# A nanobody against a DUF465 domain-containing protein

The target, a bacterial DUF465 domain-containing protein: MYGGTRAPARPRAKQNKEVGMEPRDEELIESLLPHNPELKAAYEEHRRLDAEVDKLSSKPFLSPAEQIEKKNLQKRKLIEKDKIMRILAEHRRSQAAGERA

The starting nanobody, numbered sequentially along its chain: EVQLVESGGGLVQAGGSLRLSCAASGFTVSSGIMTWYRQAPGKEREWVAAITRSGFRNYADSVKGRFTISRDNSKNTVYLQMNSLKPEDTAVYYCNVLMKRSGGPLENYWGQGTQVTVSS

Computed backbone of the complex, before any changes:
Amino acid sequence: MYGGTRAPARPRAKQNKEVGMEPRDEELIESLLPHNPELKAAYEEHRRLDAEVDKLSSKPFLSPAEQIEKKNLQKRKLIEKDKIMRILAEHRRSQAAGERA
Amino acid sequence: EVQLVESGGGLVQAGGSLRLSCAASGFTVSSGIMTWYRQAPGKEREWVAAITRSGFRNYADSVKGRFTISRDNSKNTVYLQMNSLKPEDTAVYYCNVLMKRSGGPLENYWGQGTQVTVSS
């Protein structure tokens, strides 16, 4: 119990990279940005937050205030990723319906 | 600085074909998302086709199977091949790039447009 909960080893940067866009999704997202303002806004905010998280993650040490800031930024990134993924799912569903009709 | 110049528009009969060109200067066409839009009289500007930085292509449902977007990096030019044209395709066609300048947000840059008229 004691030692296992404080192992520093899980690279949170890799988990946070998981919230980034996979290559397949990124290509579809880019093709939709020109005509989907909601997607464009979420995509831009996600990238901005990602850069802020990366800035903090590159520091060798974080103050307690910086640790809290990083967690808040990561939560905001997930919110934007969820919006992006919802929009992609809606697009894919509408394309499948058009192909069947 | 950033400039997009469309060409290749004209008058064509229904069923015919046209190839539009968008010559770019001030940036490399593969560094942004290149898009064709169109605007018919009295209507809002409508998205037609996009080609991403990696070359992935996407089309509006109304033009799928008839229009093809392509890019020639050596000529810094994007094309729209329009086949099986219909009177409903009559519009001014605009080239657009959506790209990021030096740490800023994604911004749109527009050409001045080229007229396509499809007669019955």

All structures and binding effects here were computed rather than measured, and they may be mistaken.

## CDR2 and CDR3 along the target's helices

The first step changed the binder's Thr52 to Asp in CDR2 and Leu98 to Phe in CDR3. Thr52 had rested against target Glu30 and Ser31, and Leu98 against target Leu33, Pro34 and Lys40. Seemingly, the variant's predicted affinity was far lower than that of its parent, the starting design. It had no reliable placement, so we could not read new contacts, but an aspartate beside Glu30 may have been repelled.

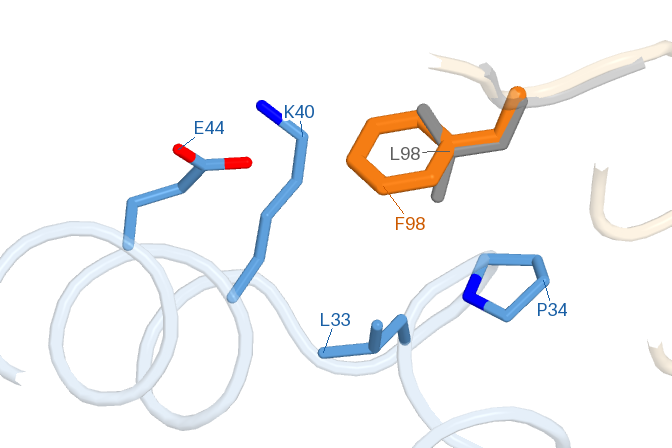
Leu98 to Phe on the parent's pose, near target Leu33, Pro34 and Lys40, with the old side chain gray, the new one orange and target residues blue. Dashes in these pictures mark polar contacts in a single prediction; the discussion ignores those that don't recur across predictions.

Next came Ser54 to Ile and Phe56 to Leu, both in CDR2. The serine had hydrogen-bonded to target Glu27, while the ring lay across Glu27, Leu28 and Ser31. The predicted strength of binding shrank sharply, and the pose became uncertain. Isoleucine may have been too bulky at position 54, though either mutation could have been responsible.

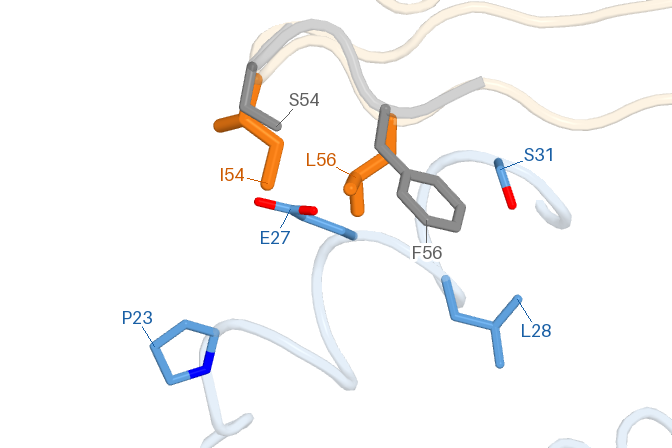
Ser54 to Ile and Phe56 to Leu on the parent's pose, beside target Glu27, Leu28 and Ser31.

In CDR3 we then had Leu98 to Asn, Lys100 to Arg and Leu106 to Ile. Leu98 had touched target Leu33, Pro34 and Lys40, and Lys100 sat near the similarly charged target Arg47. Leu106 leaned on target Tyr43 and Glu44, its backbone bonding to Lys40 and Glu44. The prediction flagged affinity as far down, with no trustworthy complex. Arginine kept the positive charge, and asparagine presumably suited the nonpolar Leu33 and Pro34 poorly.

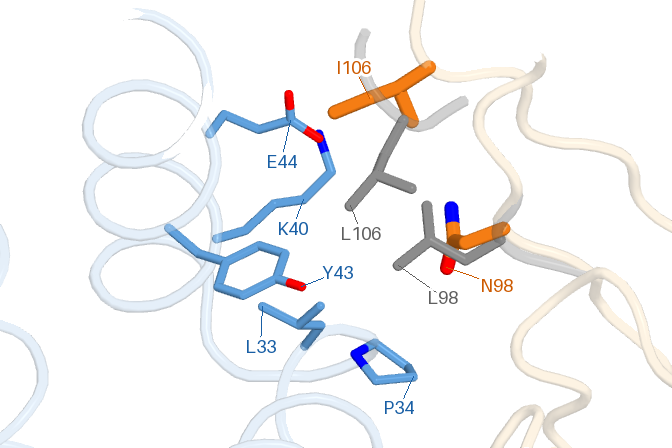
Leu98 to Asn and Leu106 to Ile on the parent's pose, with target Leu33, Pro34, Lys40 and Tyr43.

## Around the target's Pro34 loop

Step four combined Thr35 to Gly in CDR1, Phe56 to Asp and Leu98 to Val. Thr35 and Leu98 had both contacted target Pro34, and Phe56 had covered target Glu27, Leu28 and Ser31. With the parent as the baseline, these mutations greatly lowered predicted affinity. No dependable pose emerged. The smaller side chains may have uncovered the proline, while Asp56 brought negative charge toward Glu27.

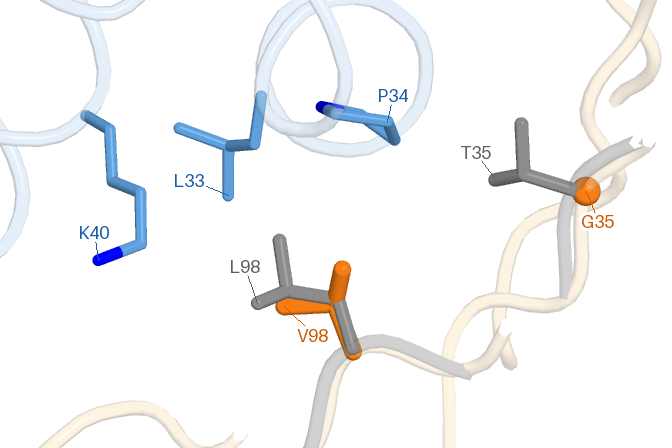
Thr35 to Gly and Leu98 to Val on the parent's pose, around target Leu33, Pro34 and Lys40.

Then came Ala50 to Phe in CDR2, Leu98 to Glu and Leu106 to Met. Ala50 had met target Ser31, Leu98 the patch around target Pro34, and Leu106 target Tyr43 and Glu44. Computed affinity appeared much lower than the parent's, and the docking was unresolved. A ring may not have fitted in alanine's space, and a charge at position 98 could have been costly to bury.

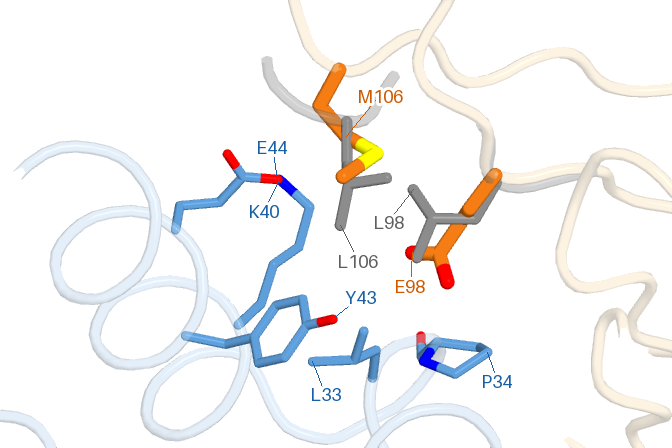
Leu98 to Glu and Leu106 to Met on the parent's pose, facing target Leu33, Lys40, Tyr43 and Glu44.

## The target's glutamates

Step six took Thr52 to His and Leu106 to Asp. The threonine had adjoined target Glu30 and Ser31, and the leucine target Tyr43 and Glu44. Modelled binding weakened greatly, leaving no credible arrangement to inspect. Aspartate probably made a poor neighbor for Glu44, and histidine may have crowded its site.

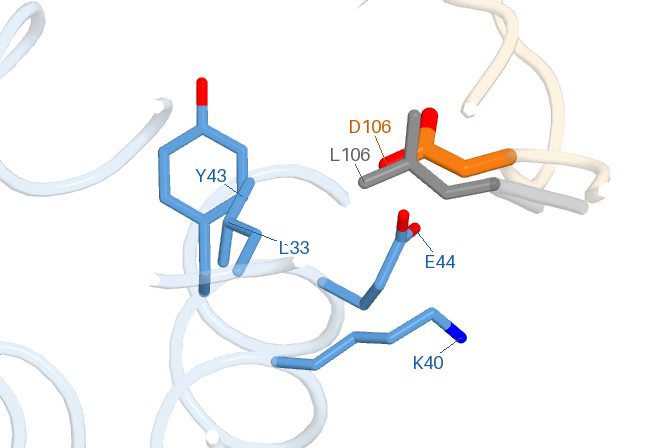
Leu106 to Asp on the parent's pose, near target Lys40, Tyr43 and Glu44.

We moved to Ile33 to Val in CDR1, with Ser54 to Val. Ile33 had nestled against target Glu30 and Pro34, and Ser54 had bonded to target Glu27. Predicted affinity came back steeply down, without a settled pose. Trimming Ile33 may have loosened the fit, while valine added a branch at position 54.

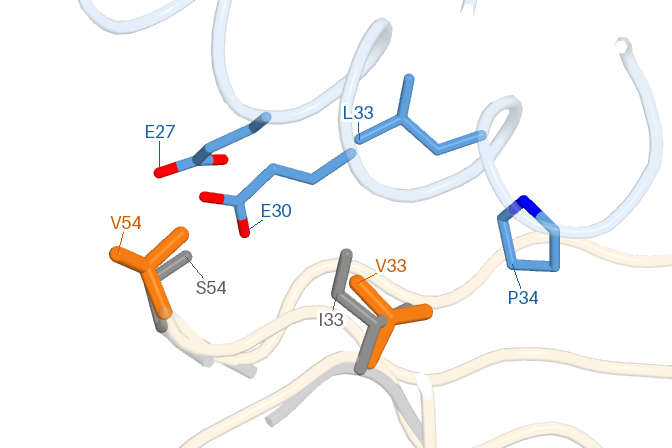
Ile33 to Val and Ser54 to Val on the parent's pose, with target Glu27, Glu30 and Pro34.

Step eight joined Ser54 to Tyr, Leu98 to Phe and Leu106 to Asp, at positions that had contacted target Glu27, the Pro34 patch, and Tyr43 and Glu44, respectively. Against the parent, still the starting design, the set lowered expected affinity substantially. The binder could not be placed with confidence. Both CDR3 mutations had appeared in earlier losses, so we could not single out the tyrosine.

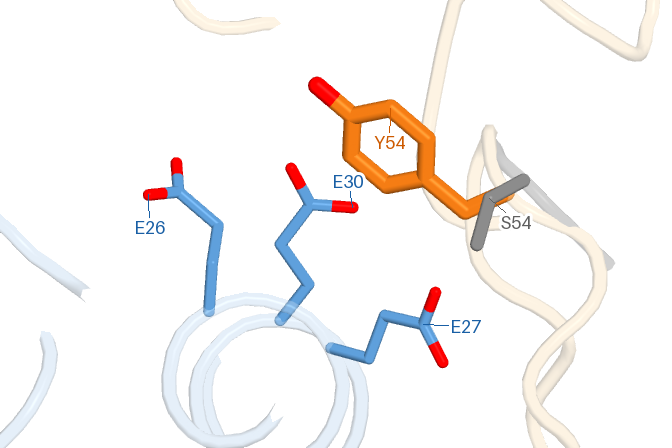
Ser54 to Tyr on the parent's pose, beside target Glu26, Glu27 and Glu30.

The next pair was Ser54 to Gly and Lys100 to Phe. Ser54 had supplied the hydrogen bond to target Glu27, and Lys100 had stood near target Arg47. The variant's predicted affinity was far higher, and it became the parent.

The pose shifted. Phe100 settled against target Glu30 and Tyr43, while Gly54 only grazed Glu27. Binder Arg53 and Arg101 gained backbone hydrogen bonds to target Glu30 and Arg47, respectively. Binder Asn58 now bonded to the backbone of target Ser31, and binder Phe56 left target Leu28. Exchanging a repelled charge for an aromatic contact plausibly helped, although glycine's flexibility may have contributed too.

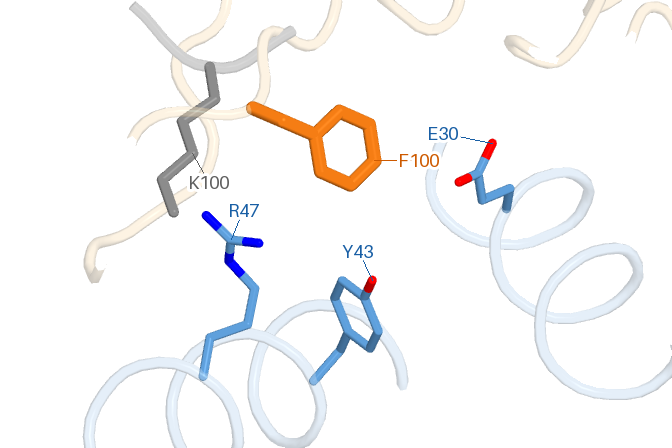
Lys100 to Phe among target Glu30, Tyr43 and Arg47.

## From target Leu33 to Arg47

On this new parent, the mutations were Leu98 to Glu, Pro105 to Ile and Leu106 to Phe. Leu98 had touched target Leu33 and Pro34, and Pro105 target Glu44. Leu106 lay against target Tyr43 and Arg47, with a backbone bond to Glu44. The computed strength of binding fell a long way, and the placement was unreliable. Besides adding charge near a nonpolar patch, the set may have reshaped CDR3 by removing proline's constraint.

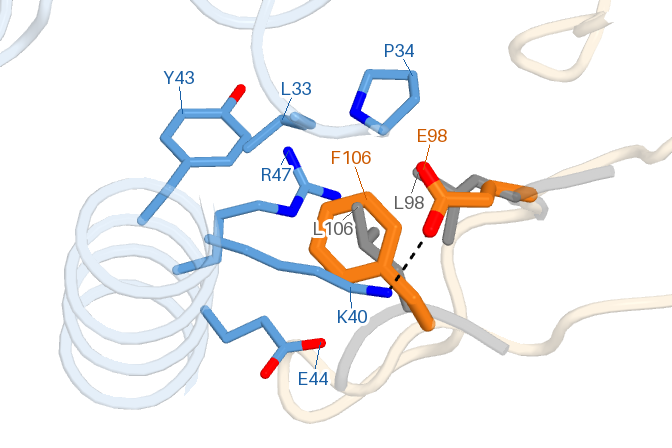
Leu98 to Glu and Leu106 to Phe, with target Leu33, Pro34, Tyr43 and Arg47.

Step eleven brought Ala50 to Val, Gly54 to Gln and Leu98 to Lys. Ala50 had only brushed target Pro34, as Gly54 had target Glu27, while Leu98 met target Leu33 and Pro34. The predicted affinity was flagged as sharply down.

In a shifted pose, Val50 reached target Ser31 and Pro34, Gln54 met Glu27, and Lys98 lay along Leu33 and Lys40. But binder Ile33 lost target Leu33, and binder Asn58 lost target Ser31. The larger residues may have displaced their neighbors, and the two lysines may have repelled each other.

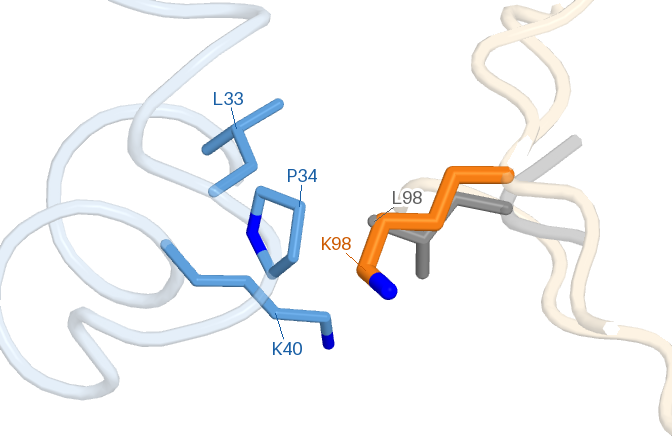
Leu98 to Lys beside target Leu33, Pro34 and Lys40.

Then we had Ile33 to Phe, Arg53 to Lys and Phe100 to Leu. All had contacted target Glu30, with Arg53 forming a salt bridge and a backbone bond. Ile33 also touched target Leu33, and Phe100 target Tyr43. Relative to the parent, the combination cut predicted affinity heavily and gave no convincing pose. Lysine kept the charge but lacked arginine's broad hydrogen-bonding group, one of several possible disturbances around Glu30.

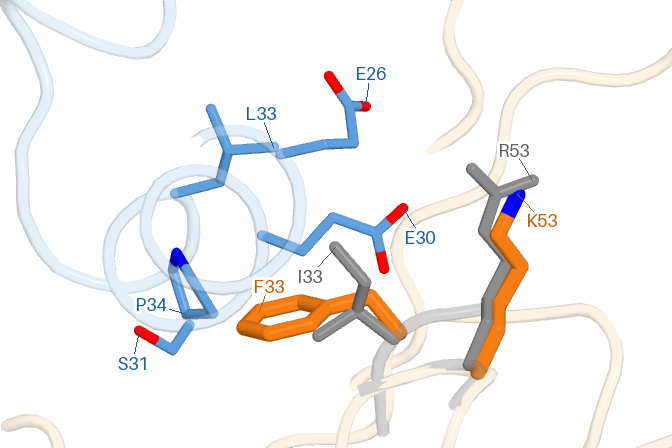
Ile33 to Phe and Arg53 to Lys on the parent's pose, near target Glu26, Glu30 and Leu33.

## The edges of CDR2 and CDR3

Step thirteen made Asn58 to Thr, Ser102 to Arg and Gly103 to Pro. Asn58 had contacted target Ser31 and bonded to its backbone. Ser102 had skimmed target Arg47, and Gly103 target Arg47, Arg48 and Ala51. Seemingly, affinity was higher in the prediction, and all three mutations were carried forward.

Thr58 still touched Ser31, without the hydrogen bond, and Pro103 rested on Ala51. Arg102 bonded to Arg47 through its backbone, while binder Arg101 lost that role and binder Leu98 left target Pro34. Proline may have steadied the loop while adding a nonpolar contact, but its effect was not isolated.

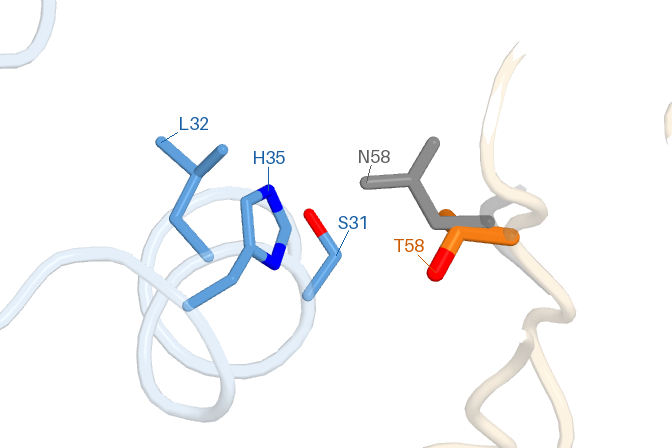
Asn58 to Thr near target Ser31, Leu32 and His35.

Next were Phe56 to Gly and, in CDR3, Met99 to Leu and Glu107 to Asp. Phe56 had lain against target Glu27 and Ser31, while the other two had no lasting target contact. The modelled strength of binding grew, making this variant the parent.

Gly56 hardly reached Glu27, and Leu99 and Asp107 still made no steady contact. However, binder Thr52 now met target Glu27, and binder Arg53 added a salt bridge to target Glu26, although binder Leu98 lost target Leu33. Removing the ring perhaps let CDR2 settle against the acidic helix, though the CDR3 mutations could have acted indirectly.

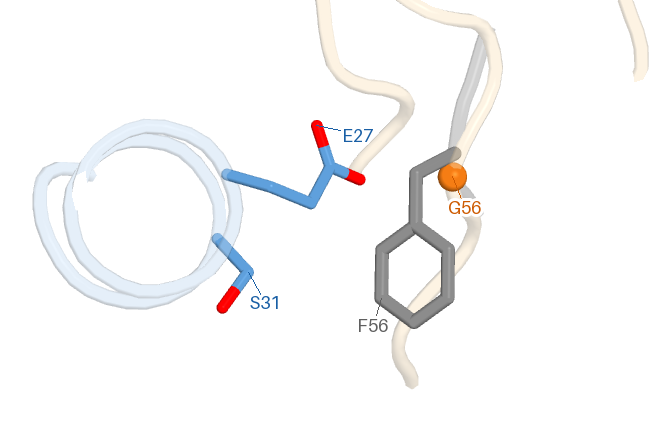
Phe56 to Gly beside target Glu27 and Ser31.

Step fifteen introduced Ala50 to Asp, Leu98 to Ser and Pro105 to Ile. Leu98 had rested on target Lys40. Ala50 had been in slight contact with target Pro34, and Pro105 with target Glu44 and Arg47. Expected affinity was far down, and the pose was in doubt. Even light contacts may have left little tolerance for a buried charge or an altered loop shape.

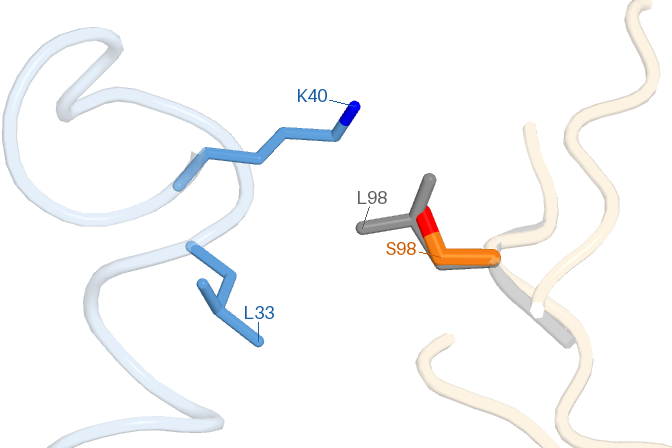
Leu98 to Ser on the parent's pose, near target Leu33 and Lys40.

We then saw Gly56 to Ser, Leu98 to Phe and Phe100 to Leu. Gly56 had grazed target Glu27, Leu98 had met target Lys40, and Phe100 target Glu30 and Tyr43. With the parent as the baseline, the set lowered predicted affinity.

Ser56 gained a hydrogen bond to Glu27, and Phe98 touched target Pro34 as well as Lys40. Leu100 met Tyr43 and target Arg47 but left Glu30, and binder Ile33 lost target Leu33. The new contacts apparently did not compensate, perhaps because the ring at position 100 had fitted better.

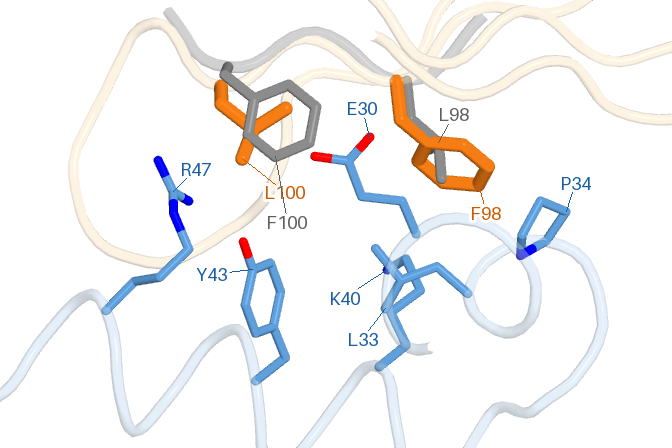
Leu98 to Phe and Phe100 to Leu, with target Glu30, Pro34, Lys40 and Tyr43.

Step seventeen paired Gly54 to Asn with Gly104 to Gln in CDR3. Gly54 had brushed target Glu27, and the backbone of Gly104 had bonded to target Arg47. Computed affinity appeared lower than the parent's. Asn54 still only skimmed Glu27, and Gln104 held no steady contact. Glycine had probably allowed a turn that presented the backbone to Arg47.

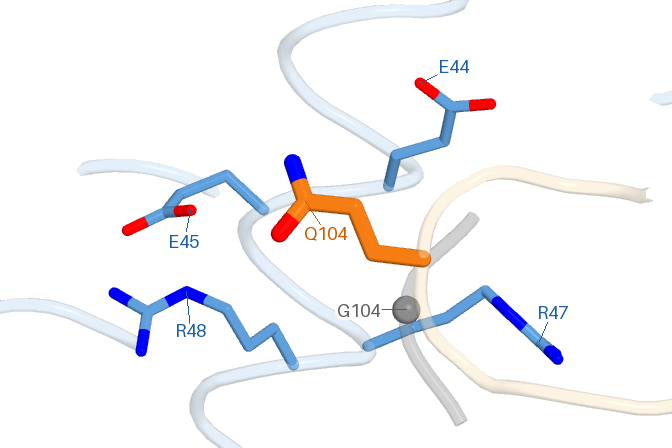
Gly104 to Gln near target Glu44, Arg47 and Arg48.

## What this target wants

The best design came from step fourteen, with a confidently modelled interface and far stronger predicted binding than the start. It carried Ser54 to Gly, Phe56 to Gly, Asn58 to Thr, Met99 to Leu, Lys100 to Phe, Ser102 to Arg, Gly103 to Pro and Glu107 to Asp.

Its sequence: EVQLVESGGGLVQAGGSLRLSCAASGFTVSSGIMTWYRQAPGKEREWVAAITRGGGRTYADSVKGRFTISRDNSKNTVYLQMNSLKPEDTAVYYCNVLLFRRPGPLDNYWGQGTQVTVSS

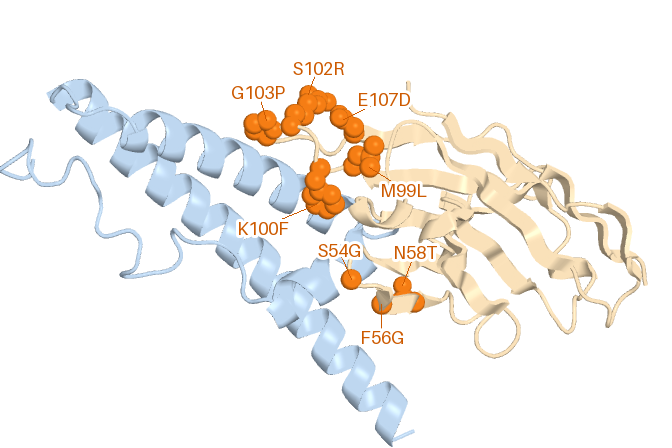
The final complex, target pale blue and binder pale orange, with side chains that differ from the start as orange spheres.

At the target's acidic helix, the predictions favored binder Arg53 bridging Glu26 and Glu30, a small polar Thr52 bonding to Glu27, and glycines at binder positions 54 and 56. Nearby, binder Ile33 covered target Glu30 and Leu33. Binder Thr35 and framework Tyr37 held target Pro34, while framework Trp47 met target His35; those framework residues were never varied.

In CDR3, they favored an aromatic Phe100 against target Glu30 and Tyr43, with nonpolar Leu98 on target Lys40, Pro103 on Ala51, and Leu106 on Tyr43 and Arg47. The binder's backbone mattered too, bonding to target Arg47 from Arg102 and Gly104, and to target Glu44 from Leu106.

They disfavored positive charge at binder position 100, acidic side chains beside the target's glutamates, bulk at binder positions 50 and 54, and replacing the binder's Leu98, Gly104 or Leu106. Since every step changed several residues, each of these preferences remained an inference from combinations.